Engineer: The target is an EfeO-type cupredoxin-like domain-containing protein from Pseudomonadota.

Target sequence: MTCVLLSPLAQAGKPVVEINIKQHLFEPSEITIPANTKIKLRIHNLDATPEEFESWELNREKVIMGNSTGTLFIGPLPPGIYPFFGEFNPKTAQGKVIVE

Starting minibinder: QSVSKEAVIGFAMIRLADPEMPPKYRARIEAFAARVEQLEGASLGILEEFARLLEEMLSSGAITSPEGKEQTTHFTNRIERVLRAARAQ

Predicted structure:
Amino acid sequence: MTCVLLSPLAQAGKPVVEINIKQHLFEPSEITIPANTKIKLRIHNLDATPEEFESWELNREKVIMGNSTGTLFIGPLPPGIYPFFGEFNPKTAQGKVIVE
Amino acid sequence: QSVSKEAVIGFAMIRLADPEMPPKYRARIEAFAARVEQLEGASLGILEEFARLLEEMLSSGAITSPEGKEQTTHFTNRIERVLRAARAQ
Repeated sequence: MTCVLLSPLAQAGKPVVEINIKQHLFEPSEITIPANTKIKLRIHNLDATPEEFESWELNREKVIMGNSTGTLFIGPLPPGIYPFFGEFNPKTAQGKVIVE
Repeated sequence: QSVSKEAVIGFAMIRLADPEMPPKYRARIEAFAARVEQLEGASLGILEEFARLLEEMLSSGAITSPEGKEQTTHFTNRIERVLRAARAQ
């Protein structure tokens, strides 16, 4: 069972969404955010090897070194589905942002 | 879509983490990565050089795991797309 929890800050106007990279997987792999809202995405790479968060739909890319944390902003976005992936492990490191 | 200096160095580090890498390819990747670190970005020439090195490693059997082969093929294809797009401009 995957527990998809929004951080408390998403409700307080400084919304932060946390994602881990572990064993070349995004955890959680699906995140839901409100439309028309700027979100800070905080990505913790728990693997020893680098990963690159990549999304054409979000127009974002960021290399996150092993055992490091990367931060990027997304939105405001209209409702929709915005896939992302790990460029260095694209068959396993997959996810999406659901904007409602 | 581009391939940044950070992506080149990041992928070099992934290949260097392979304990089965033949010493000659380890040395070449180490020297290449060190040179790239001194640059402000990854020029098209740097990308072409890396793609050729990675393709040589694939064809020679230097990358033994299925996962490593898949990673390397995918990244090489990304470089090739960037090179094609640049030549079309």

Analyst: All the structures and binding effects discussed here are computed predictions, not measurements.

Engineer: The first round is G10V, in the binder's helix 1. How does it fare?

Analyst: Predicted affinity falls sharply. In the parent, the best design so far, G10 only grazes the target's P50 and F88. With valine there is no reliable bound structure. Glycine has no side chain, so the helix may lie too close to the target here to fit a branched one.

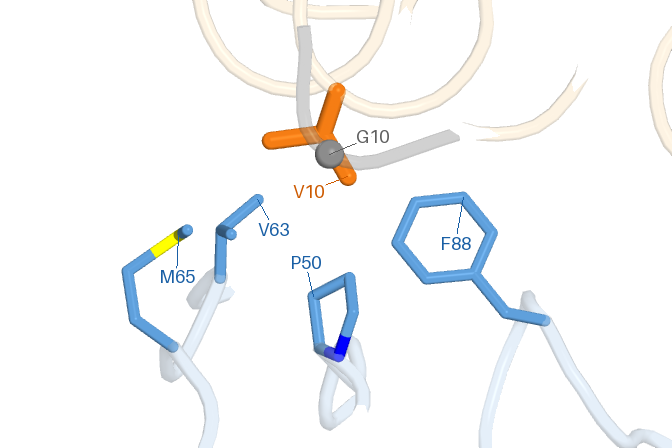
G10V near target P50, V63, M65 and F88, with the old side chain gray, the new one orange and target residues blue. Dashes in these pictures mark polar contacts in a single prediction; a bond that most other predictions lack is treated as absent in the text.

Engineer: What about R78Q, in helix 4?

Analyst: It ranks far worse. The binder's R78 forms salt bridges with E52, E54, E61 and E87, an acidic cluster on the target, and the variant cannot be placed with confidence. Glutamine can hydrogen bond, but it is shorter and neutral, so it probably cannot satisfy those carboxylates.

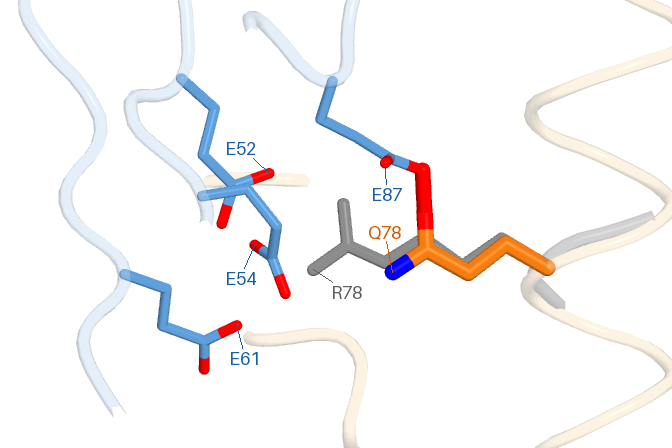
R78Q with target E52, E54, E61 and E87.

Engineer: And R78M?

Analyst: Computed binding goes down a long way, and no dependable pose emerges. Methionine is long and flexible, like the stem of arginine, but has no charged tip. Reach alone seems insufficient among the target's glutamates.

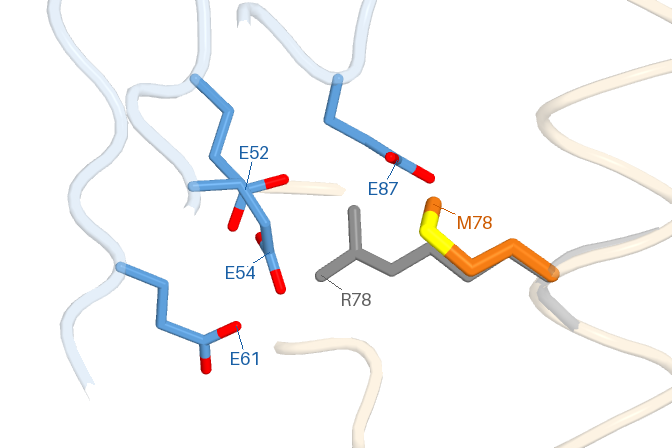
R78M laid onto the parent's pose, with target E52, E54, E61 and E87.

Engineer: What does T72V do, also in helix 4?

Analyst: The variant is expected to be a weaker binder. Neither threonine nor valine makes a lasting contact with the target, so the interface doesn't explain it. Trading a hydroxyl for a methyl might affect the binder's own structure, but that is a guess.

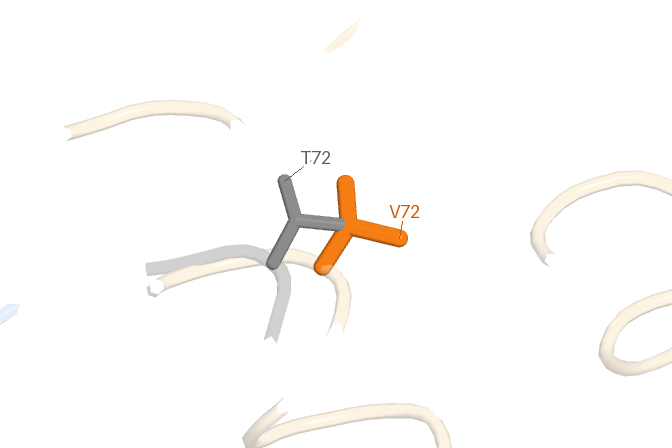
T72V, with no target residue close enough to be drawn.

Engineer: How does R78Y compare with the parent?

Analyst: It ranks much worse. Arginine's salt bridges give way to a complex with no settled arrangement. Tyrosine offers bulk and a hydroxyl, but like glutamine and methionine it is uncharged, which suggests that positive charge is what this site needs.

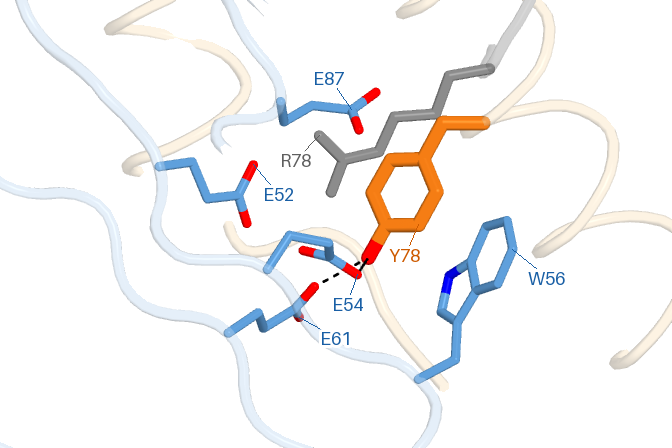
R78Y with target E52, E54, W56, E61 and E87.

Engineer: This round pairs G10L with A17S, both in helix 1. What happens?

Analyst: Predicted affinity drops steeply. The parent's G10 lightly touches target P50 and F88, and its A17 just brushes T49, whereas the variant has no trustworthy pose. Crowding by leucine would fit the valine result, but the serine's share cannot be separated out.

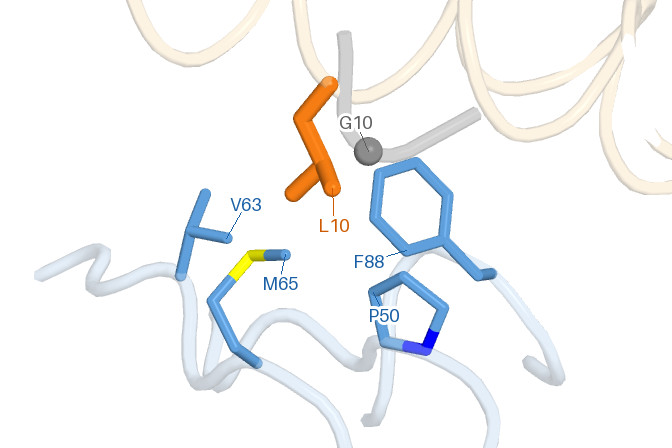
G10L with target P50, V63, M65 and F88.

Engineer: What comes of Q71D, in helix 4?

Analyst: A far weaker binder is expected. The binder's Q71 hydrogen bonds to the backbone of target F88 and to N89, and with aspartate the placement becomes uncertain. Glutamine's amide can both donate and accept hydrogen bonds. Aspartate is shorter, normally only accepts, and brings negative charge to an already acidic surface, any of which could hurt.

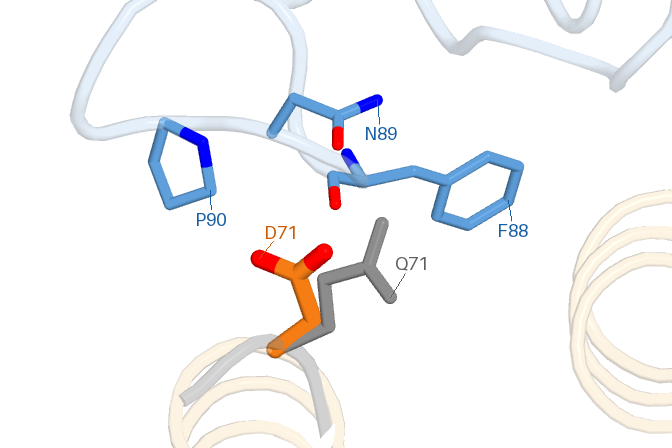
Q71D laid onto the parent's pose, with target F88, N89 and P90.

Engineer: And G10D together with A17Y?

Analyst: Computed binding goes down heavily. In place of the parent's faint contacts with target P50, F88 and T49, there is no convincing bound structure. Aspartate would put a charge against a nonpolar patch, and tyrosine is much larger than alanine. Either or both could be responsible.

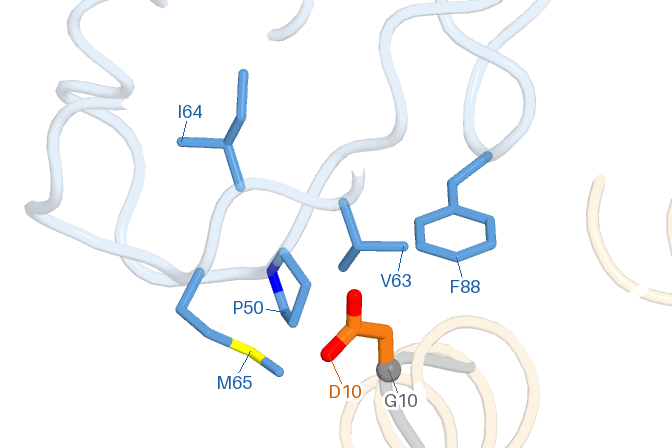
G10D laid onto the parent's pose, with target P50, V63, I64, M65 and F88.

Engineer: What is the result for Q71V?

Analyst: It ranks worse. Valine rests against the target's F88 but cannot make glutamine's hydrogen bonds, and the binder's H74 also loses its packing with target P90. Nonpolar contact appears to be only a partial replacement for polar bonds to this loop.

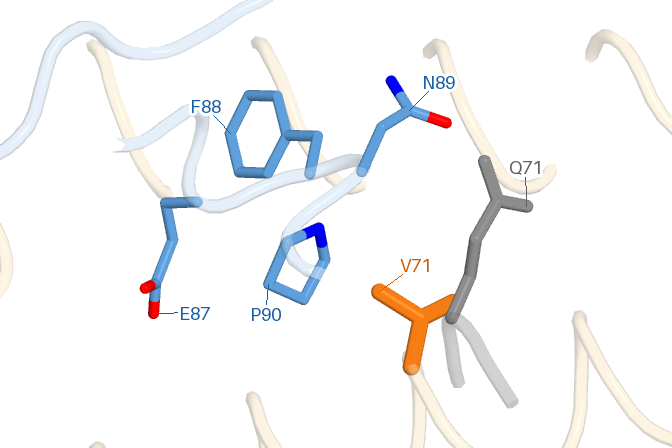
Q71V with target E87, F88, N89 and P90.

Engineer: How about G10A with K24R, in helices 1 and 2?

Analyst: Predicted affinity rises, and this becomes the parent. A10 nestles against target P50 and F88, which glycine hardly reached. Position 24 has no persistent target contact as lysine or arginine, and the binder's R78 loses its salt bridge to E54. A methyl group may fill a gap too tight for larger side chains, and alanine also favors helices. Still, the substitutions come together, so neither can be given the credit.

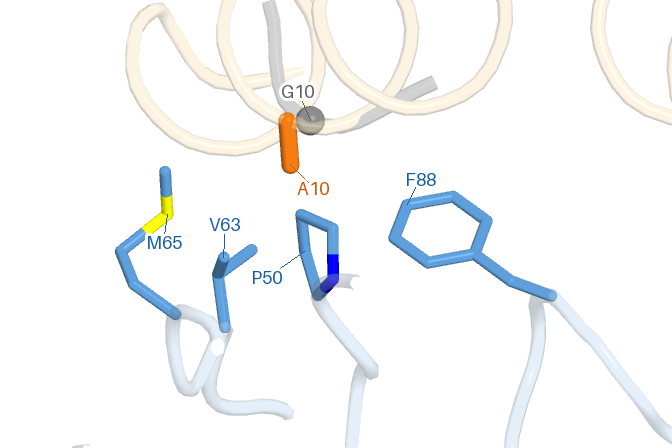
G10A with target P50, V63, M65 and F88.

Engineer: What does L54M, in the binder's helix 3, change?

Analyst: Computed binding stays about level, so the parent keeps its leucine. Neither side chain engages the target steadily, and both are nonpolar and similar in size. The salt bridge from binder R78 to target E54 returns without evident benefit, so that particular pairing may matter little.

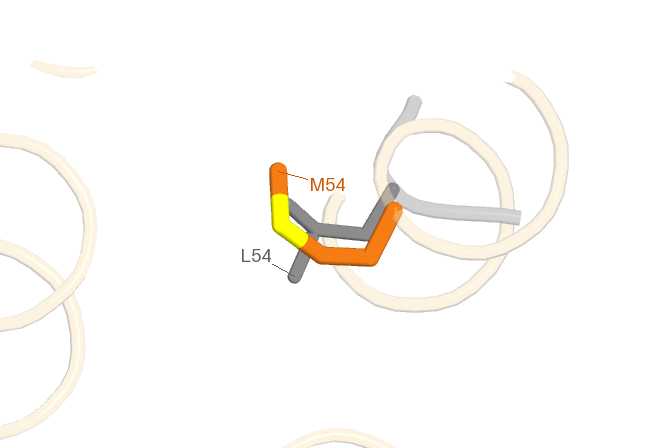
L54M, with no target residue close enough to be drawn.

Engineer: And A10G combined with F75Q, in helix 4?

Analyst: That ranks far below the parent. The binder's A10 packs against target P50 and F88, and its F75 against F88, while the variant finds no reliable position. The starting design docks with glycine at 10, so I suspect the swap of an aromatic ring for a polar amide, though F75Q is not tested alone.

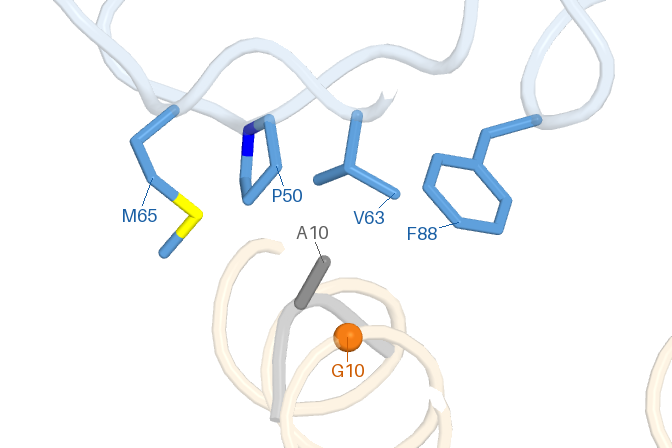
A10G laid onto the parent's pose, with target P50, V63, M65 and F88.

Engineer: What about F11M, in helix 1?

Analyst: It is expected to be a stronger binder and is carried forward. Methionine lies against target F88, as phenylalanine did. Elsewhere, binder Q1 and S2 gain hydrogen bonds to target E87 and E61 respectively, and binder I9 now packs with M65, although Q71 loses its bond to N89. A slimmer, more flexible side chain may let helix 1 and the N-terminus settle more snugly.

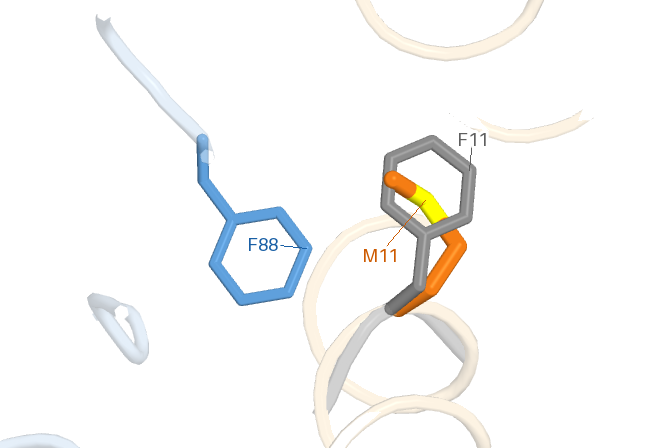
F11M with target F88.

Engineer: How does Q71E do?

Analyst: Predicted affinity falls a great deal. Glutamine's hydrogen bond to the backbone of target F88 disappears, and glutamate only skims F88 and N89. The binder's Q1 also gives up its bond to E87 and leans on W56. Glutamate matches glutamine in length, so the likely problem is the missing donor or the added charge. That fits the whole series: neutral valine costs something, and both acids cost more.

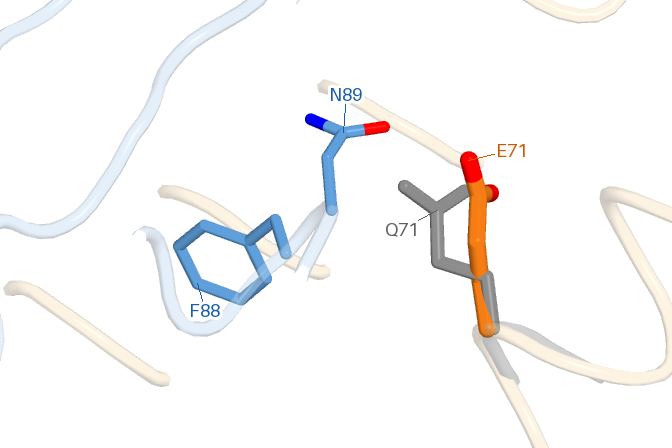
Q71E with target F88 and N89.

Engineer: What happens with R78A?

Analyst: Computed binding goes far down. The parent's salt bridges to target E52, E61 and E87 vanish, and alanine scarcely reaches E87. Binder Q1 loses its bond to E87, and I9 its contact with M65. There are gains, with binder Q1 packing against W56, E70 against K91, and H74 bonding to the E87 backbone, but they don't compensate. Alanine is too small for crowding to be likely, which again points to the lost charge.

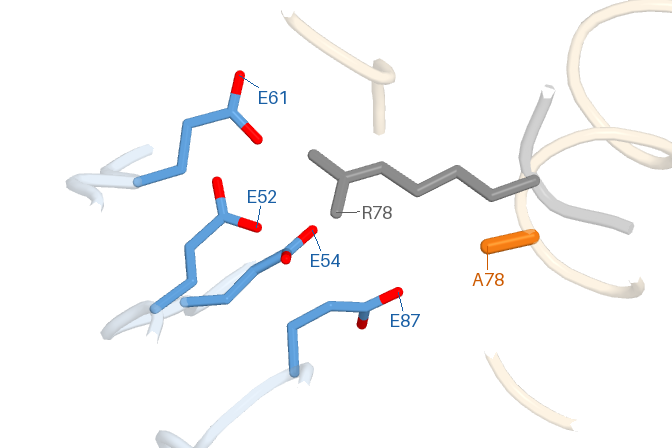
R78A with target E52, E54, E61 and E87.

Engineer: And E67H, in helix 4?

Analyst: It ranks better and becomes the new parent. Glutamate has no stable target contact there, whereas histidine hydrogen bonds to the target's N89, and binder Q71 regains its own bond to N89. The pair plausibly steadies the helix against this loop. Removing a negative charge near an acidic target may help too.

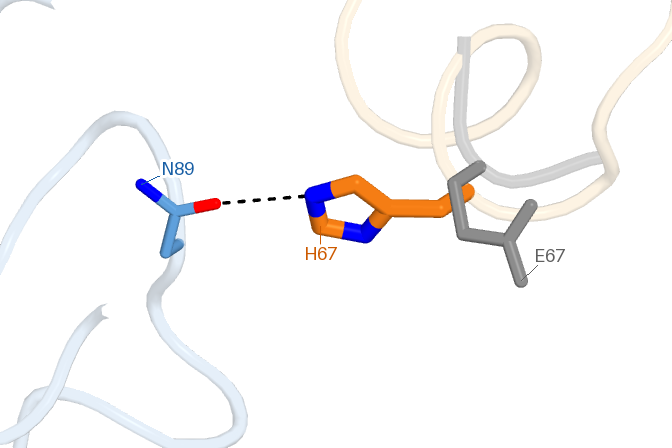
E67H with target N89.

Engineer: What does E70M do, a turn further along that helix?

Analyst: The variant is expected to be a much weaker binder. The parent's E70 forms a salt bridge with target K91, while methionine packs against P90 instead. That nonpolar contact seems a poor exchange for the ion pair. An acid appears to suit this position because it has a lysine to meet.

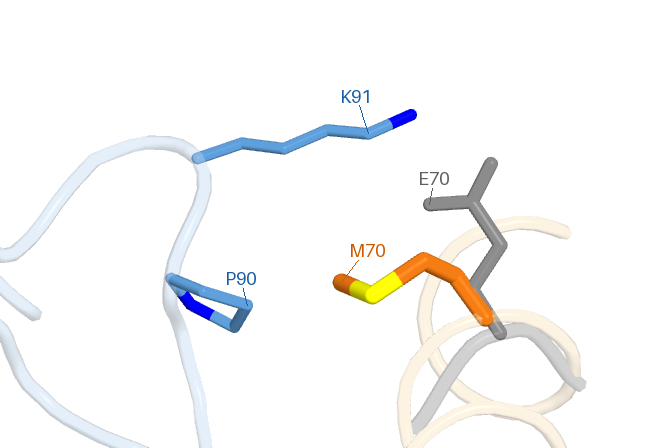
E70M with target P90 and K91.

Engineer: Which design comes out best overall?

Analyst: The one carrying G10A, F11M, K24R and E67H. It ranks far better than the starting design, and its interface is predicted with confidence.

Final sequence: QSVSKEAVIAMAMIRLADPEMPPRYRARIEAFAARVEQLEGASLGILEEFARLLEEMLSSGAITSPHGKEQTTHFTNRIERVLRAARAQ

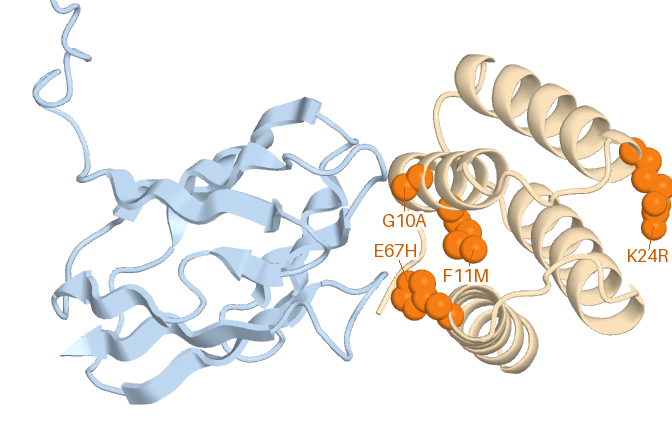
The final complex, with the target pale blue, the binder pale orange and the side chains that differ from the start as orange spheres.

Engineer: So what does this target want from a binder?

Analyst: The predictions favor a close nonpolar fit around the target's P50, M65 and F88. The binder supplies it with a small alanine at 10, a flexible methionine at 11 and phenylalanine at 75, supported by I9, M13 and I14. Valine at 10 fares badly, as do the paired substitutions that put leucine or aspartate there, or glutamine at 75.

They also favor matched charges: arginine at binder position 78 for the target's acidic cluster, where it pairs with E52 and E87 in the final model, and glutamate at 70 for target K91. The target's loop from E87 to N89 is best served by hydrogen-bonding side chains, with glutamine at 71 and histidine at 67, alongside the binder's untested H74. At the N-terminus, binder Q1 and S2 add modelled hydrogen bonds to the target's glutamates.

The main things to avoid, by these predictions, are bulk at 10, an uncharged residue at 78, an acid at 71 and trading the polar bonds at 70 or 71 for nonpolar packing. Even a residue off the interface, such as the binder's T72, cannot be assumed free to change.